The target is an mRNA interferase from Clostridia, a type of enzyme that cleaves messenger RNA. Its binding site is a patch of strands and flanking loops that offers both nonpolar and charged side chains to the binder, a nanobody. All structures and changes in binding described here are a model's predictions, not observations.

Target sequence: MAGRIYRGDLYYVDLEPVVGSEQGGLRPALIIQNNIGNFYSPTVIVAALSGRIETKAKMPTHHLIKANGRLEDDSLVLLEQIRTVDKSRLHEFAGHLNESDMLDVDKCLAISIALDKLYSSR

Starting nanobody: QVQLQESGGGLVQPGGSLRLSCSASGSFSSLKSAGWYRQALGKQRELVANILRRGNTIYIDSVKGRFTISRDNAKNMVYLQMNSLKPEDTAVYFCNALIRGKSADEEDRHYWGQGTQVTVSS

Predicted complex (target, then binder):
């Protein structure tokens, strides 16, 4: 495989198999694992992206990112849809989020896993 | 509701070719991506190839150079041309499509066909 995987990278990820309401199929996902893990572990932690643009409801665990040349549509990063996957599930690179986006992602993730008191008090 | 149906599977000798077709009963106008997964006996379903809305293609390494995915939006068809087939390509092949949700509050959904058997043996 070419290159290292970095936190903030987007990849098309094969999320099959799934059960029930789990986000499945081949879809873009955001790497949210720390870079020590990204380099040394056979697995990474991802948050799924959805093409549903929030128009009426605002979820505190969703962060909107804009389409780019590799990410075909504006997408919501779903920090409540996180999953550990083997690196072999990662396919086409789809971009890298800037620092501003990742700060917002961090806030959404903290809310999703009930770490927001720690994050907010700092 | 989209219904997908695969055809073109069969028995073939190593080195042979098959062309799989997937027809959709619904319109592809809302299609975000379409592709093929396969499941060999005793194994998990795995991605084979995918074609994105704008035409970019994704293949797993083991099929690159041998398989070609394409689609005909006017006919609501997705094709998988499989050349230089090997025994390890033996599996049930499933068509998959990611369809945009009907409204802003509906999640995108993956639809699956019933599968078509491909057997590569001498």
């Amino acid at each position: 495989m070419a290159g290292r995987i970095y936190r903030g990278d987007l990849y098309y990820v094969d999320l099959e198999p799934v059960v029930g309401s789990e986000q499945g199929g081949l879809r873009p996902a955001l790497i949210i694992q720390n870079n020590i893990g990204n380099f040394y572990s056979p697995t990474v932690i991802v948050a799924a992206l959805s093409g549903r643009i929030e128009t009426k409801a605002k979820m505190p665990t969703h962060h909107l990112i804009k389409a780019n040349g590799r990410l075909e549509d504006d997408s919501l990063v779903l920090l409540e849809q996180i999953r550990t996957v083997d690196k072999s599930r990662l396919h086409e690179f789809a971009g890298h989020l800037n620092e501003s986006d990742m700060l917002d992602v961090d806030k959404c993730l903290a809310i999703s896993i009930a770490l927001d008191k720690l994050y907010s008090s700092r | 509701q989209v219904q997908l149906q695969e055809s073109g599977g069969g028995l073939v000798q190593p080195g042979g070719s098959l062309r799989l077709s997937c027809s959709a009963s619904g319109s592809f106008s809302s299609l975000k991506s379409a592709g093929w997964y396969r499941q060999a006996l005793g194994k998990q379903r795995e991605l084979v190839a995918n074609i994105l809305r704008r035409g970019n293609t994704i293949y797993i390494d083991s099929v690159k150079g041998r398989f070609t995915i394409s689609r005909d939006n006017a006919k609501n068809m997705v094709y998988l041309q499989m050349n230089s087939l090997k025994p390890e390509d033996t599996a049930v092949y499933f068509c998959n499509a990611l369809i945009r949700g009907k409204s802003a509050d509906e999640e995108d959904r993956h639809y699956w066909g019933q599968g078509t058997q491909v057997t590569v043996s001498s």

Residues are numbered sequentially along each chain, without an antibody scheme. At the outset, the binder's CDR2 loop lies against target Tyr12, Leu26 and Glu72, while CDR3 reaches target Gly24, Ser50 and Arg52. Framework Tyr37 hydrogen-bonds to target Asp14.

The first candidate changes leucine 52 to isoleucine and asparagine 56 to arginine, both in CDR2, and is predicted to be a stronger binder. Ile52 keeps leucine's contacts with target Tyr12 and Glu72. Asn56 had no lasting partner, whereas the longer, positive Arg56 forms a salt bridge with target Glu92, despite nearby target Arg70. That pairing may explain the gain, though other contacts shift too. Both mutations are carried forward as the running best.

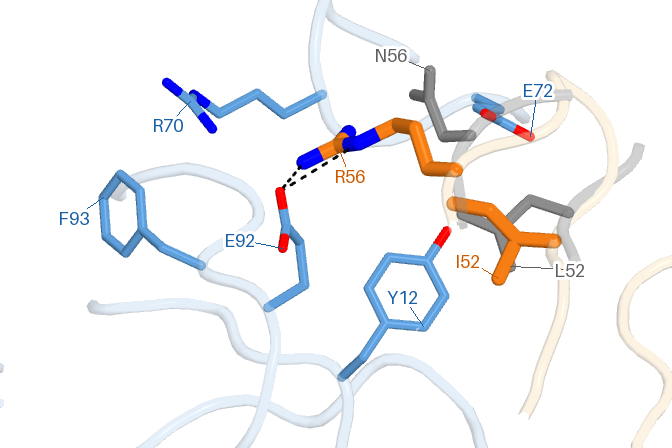
Leucine 52 to isoleucine and asparagine 56 to arginine near target Tyr12, Glu72 and Glu92, with old side chains gray, new ones orange and target residues blue. Only one of the repeated predictions is pictured each time, with dashes for its possible hydrogen bonds; some don't hold up in repeat predictions, and the text doesn't count them.

With arginine 54 changed to histidine and arginine 56 to glutamate, predicted affinity is severely compromised. Arg54 lay against target Glu72 and bonded to it through the backbone; His54 only grazes target Gly69. Glu56 loses the salt bridge, plausibly repelled by target Glu92. Neither is kept.

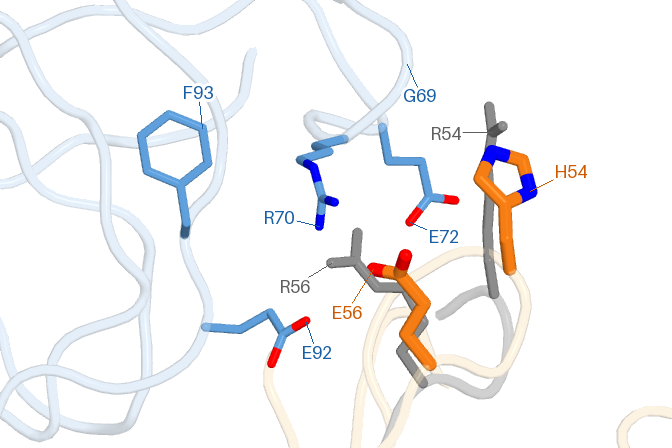
Arginine 54 to histidine and arginine 56 to glutamate near target Gly69, Glu72 and Glu92.

Introduced together into CDR2, arginine 54 to aspartate and isoleucine 58 to proline give a far lower predicted affinity and are dropped. No reliable pose emerges, so explanations are tentative. Aspartate would bring negative charge toward target Glu72, while proline could distort the backbone where Ile58 covers target Leu26, His91 and Glu92.

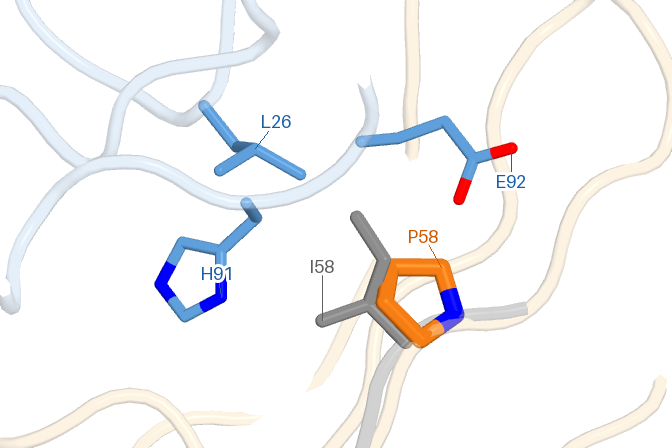
Isoleucine 58 to proline, laid onto the earlier design's pose, beside target Leu26, His91 and Glu92.

As a variant of the running best, arginine 53 to lysine in CDR2 with glutamate 107 to serine in CDR3 is a weaker binder in the model. Lys53 preserves the salt bridge to target Asp73 and adds a backbone hydrogen bond to target Glu72. Ser107, like the glutamate, only brushes target Gln23 and Ser50. These contacts do not explain the loss, and the pair is set aside.

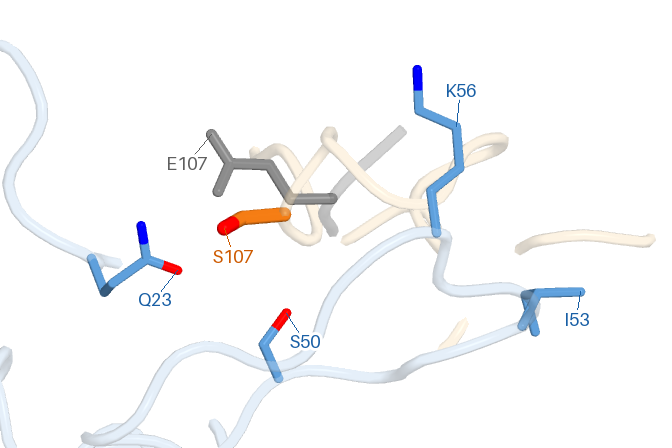
Glutamate 107 to serine near target Gln23, Ser50 and Lys56.

For arginine 56 to valine with isoleucine 58 to leucine, computed affinity is essentially unaltered. Val56 touches target Glu92 without a salt bridge, and Leu58 retains only target His91. Ile52 and Arg53 find new contacts with target Leu26 and Arg70, respectively, which may compensate. The bridge at 56 thus appears dispensable here, but the running best stands.

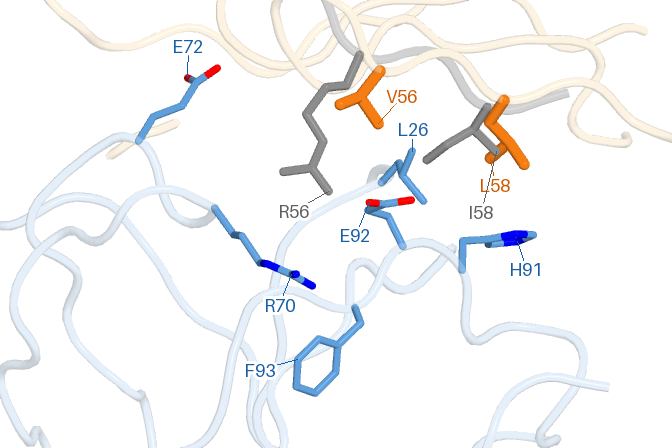
Arginine 56 to valine and isoleucine 58 to leucine near target Leu26, His91 and Glu92.

Changing asparagine 50 to leucine in CDR2 and histidine 110 to lysine in CDR3 lowers predicted affinity sharply. Asn50 rested on target Leu26, and His110 hydrogen-bonded to the backbone of target Gly24. The variant has no dependable pose to show which change is responsible, and neither is retained.

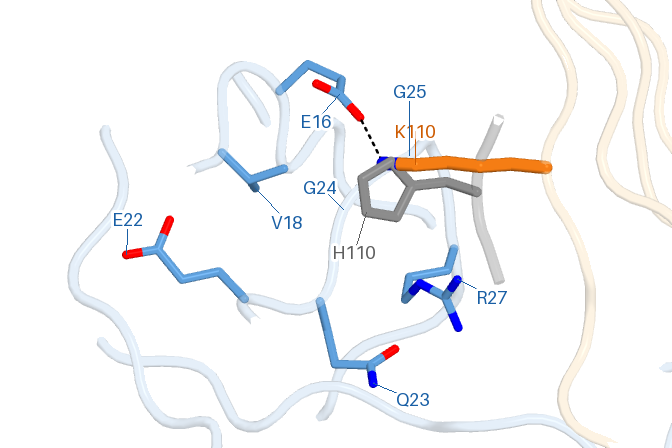
Histidine 110 to lysine near target Val18, Gly24 and Arg27.

The candidate with isoleucine 52 to phenylalanine and, in CDR3, arginine 100 to glutamate is expected to bind more weakly. Phe52 keeps target Tyr12 but exchanges Glu72 for Leu26. Glu100 lies against target Arg52 without a salt bridge, losing arginine's hydrogen bond to that residue's backbone. Binder Lys32 also loses its salt bridge to target Asp73, perhaps because Glu100 competes for its charge. Both mutations are discarded.

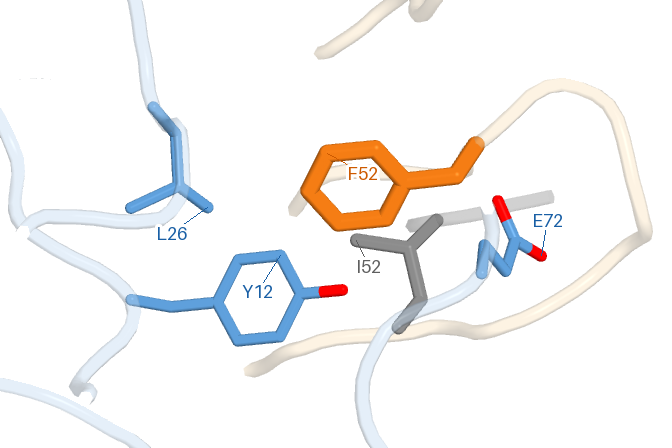
Isoleucine 52 to phenylalanine beside target Tyr12, Leu26 and Glu72.

For lysine 32 to arginine in CDR1 with glutamate 107 to aspartate, modelled affinity is compromised. Arg32 rests on target Pro28 and yields the Asp73 salt bridge to binder Arg100. Asp107 gains hydrogen bonds to target Gln23 and Ser50, but His110 loses its bond to target Gly24. The gains apparently fail to cover the losses, and the running best remains.

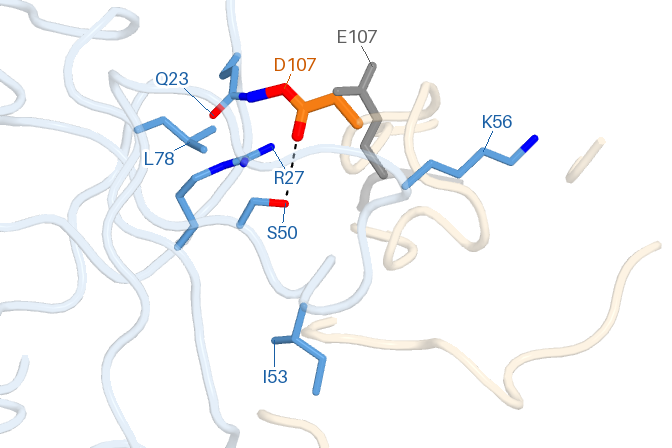
Glutamate 107 to aspartate near target Gln23, Ser50 and Lys56.

Asparagine 50 to leucine, now paired with arginine 53 to histidine, gives a much lower predicted affinity and is again left behind. No convincing pose is found. Histidine, shorter and mostly neutral, would struggle to replace arginine's salt bridge to target Asp73. Leu50 recurring in a large loss suggests crowding against target Leu26, although it is never tested alone.

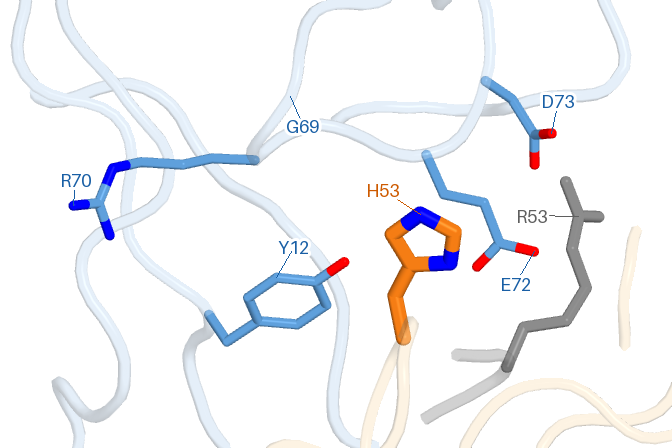
Arginine 53 to histidine near target Glu72 and Asp73.

Changing arginine 100 to tryptophan and histidine 110 to asparagine makes a stronger binder, by prediction. Where arginine bonded to the backbone of target Arg52, the broad indole ring spreads over target Arg27, Pro28, Leu49, Ser50, Gly51 and Asp73. Asn110 trades target Val18 and Gly24 for a hydrogen bond to Glu16. Burial of the ring is a plausible source of the gain, though it is not isolated. This becomes the running best.

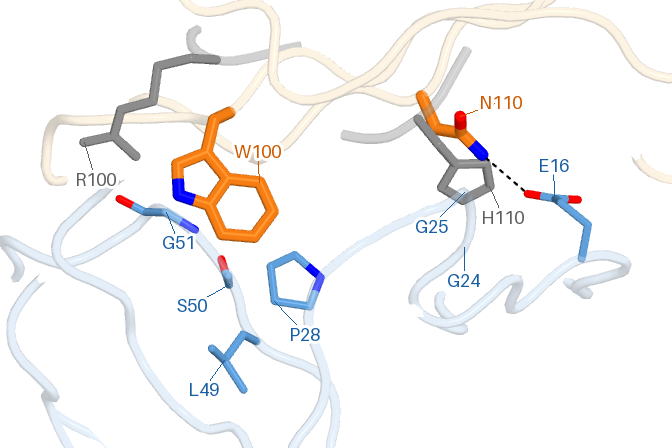
Arginine 100 to tryptophan and histidine 110 to asparagine near target Glu16, Pro28, Leu49 and Gly51.

For lysine 102 to arginine with serine 103 to alanine, both in CDR3, predicted affinity is about unchanged. Before and after, position 102 merely skims target Gly51, and 103 skims target Arg52 and Glu54. Such peripheral side chains probably contribute little, and neither mutation is adopted.

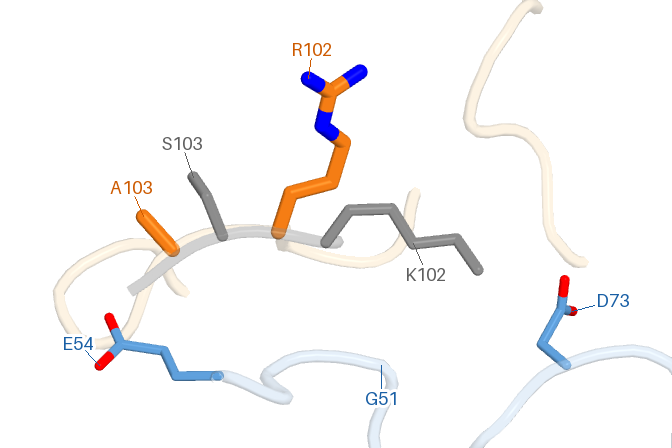
Lysine 102 to arginine and serine 103 to alanine near target Gly51 and Glu54.

Introduced into the binder, arginine 56 to lysine and, in CDR3, aspartate 108 to glutamate roughly conserve computed affinity. Lys56 touches target Glu92 but lacks arginine's salt bridges to Glu72 and Glu92. Glu108 keeps aspartate's salt bridge to target Arg27 and its bond to the Gly51 backbone, while losing one to Ser50. Renewed backbone bonding between binder Arg54 and target Glu72 may offset the losses. The running best is unchanged.

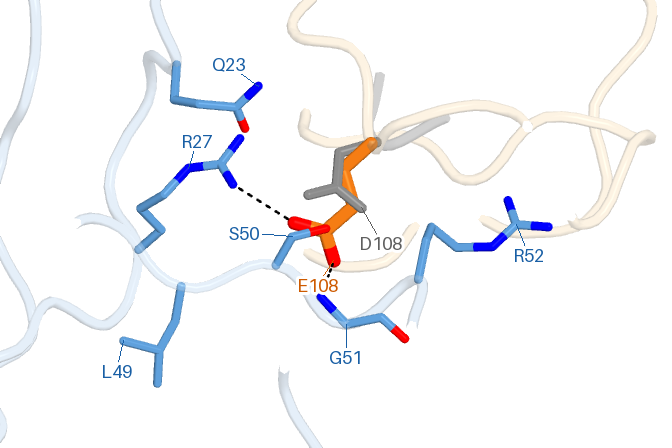
Aspartate 108 to glutamate near target Arg27, Ser50 and Gly51.

A candidate combining serine 33 to isoleucine in CDR1, isoleucine 52 back to leucine, and aspartate 108 to glutamate is predicted to bind more strongly. Ser33 hydrogen-bonded to the backbone of target Leu26; Ile33 instead sets a nonpolar side chain against Leu26 and Tyr12. Leu52 keeps target Tyr12 and shifts from Glu92 to Glu72, while Glu108 holds target Arg27 and also reaches Arg52. Binder Arg53 and Arg54 gain backbone bonds to target Glu72. Better nonpolar packing is a reasonable inference, but credit cannot be divided. All three enter the running best.

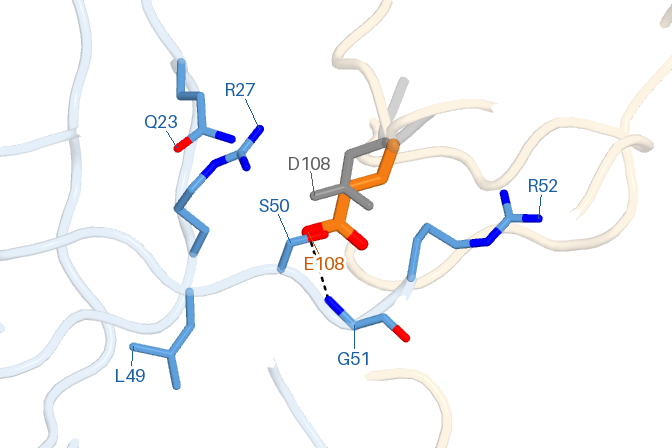
Aspartate 108 to glutamate beside target Arg27, Ser50 and Arg52.

For leucine 31 to isoleucine in CDR1 with aspartate 105 to serine in CDR3, expected affinity is practically unaltered. Neither side chain at 31 engages the target steadily, and both at 105 only graze the loop around target Glu54. Little seems at stake, and neither change is kept.

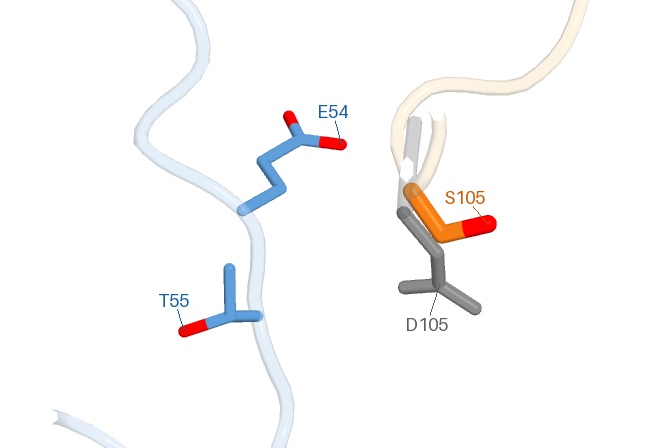
Aspartate 105 to serine near target Glu54 and Thr55.

Together, isoleucine 33 to leucine, asparagine 50 to glycine and asparagine 110 to glutamine leave predicted affinity about the same. Leu33 still covers target Tyr12 and Leu26. Gly50 largely withdraws from Leu26, which framework Leu47 now contacts, perhaps compensating. Gln110 hydrogen-bonds to target Glu16 instead of Arg27. The running best stays.

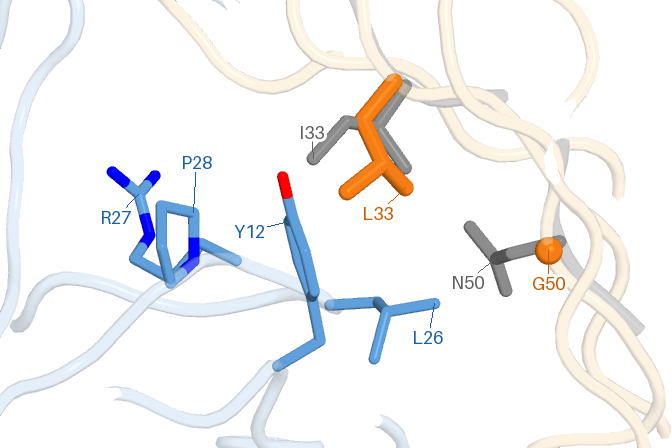
Isoleucine 33 to leucine and asparagine 50 to glycine near target Tyr12 and Leu26.

The best design overall carries Ile33, Arg56, Trp100, Glu108 and Asn110, with the original Leu52 restored. It is predicted to bind far better than the starting nanobody, through a confidently modelled interface.

Final sequence: QVQLQESGGGLVQPGGSLRLSCSASGSFSSLKIAGWYRQALGKQRELVANILRRGRTIYIDSVKGRFTISRDNAKNMVYLQMNSLKPEDTAVYFCNALIWGKSADEEERNYWGQGTQVTVSS

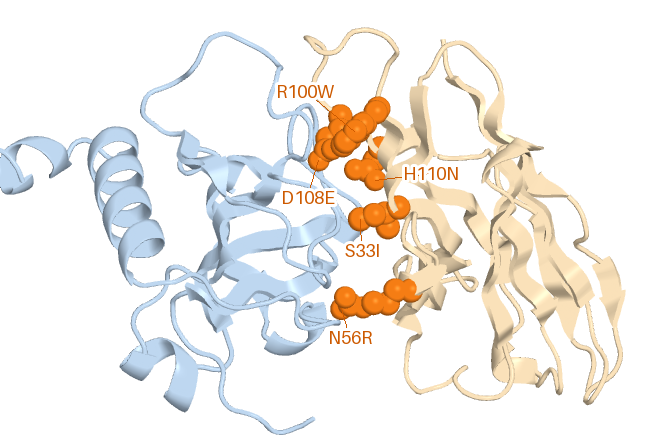
The final complex, with the target pale blue, the binder pale orange and side chains that differ from the start as orange spheres.

The predictions favor a binder that covers target Tyr12 and Leu26 with aliphatic side chains at 33, 52 and 58, and lays tryptophan at 100 against target Gly51, Arg52 and Asp73. Around this core, they favor binder Lys32, Arg53 and Arg54 facing the acidic Glu72–Asp73 loop, and an acid at 108 opposite target Arg27. Arginine at 56 pairs with target Glu92, though lysine and valine appear tolerated. An amide suits 110, while 31, 102, 103 and 105 accept the modest changes tried.

With the caution that every mutation came with others, the predictions argue against acids at 54, 56 or 100, histidine at 53 or 54, leucine at 50, phenylalanine at 52, proline at 58, lysine at 110, and shortening Glu107.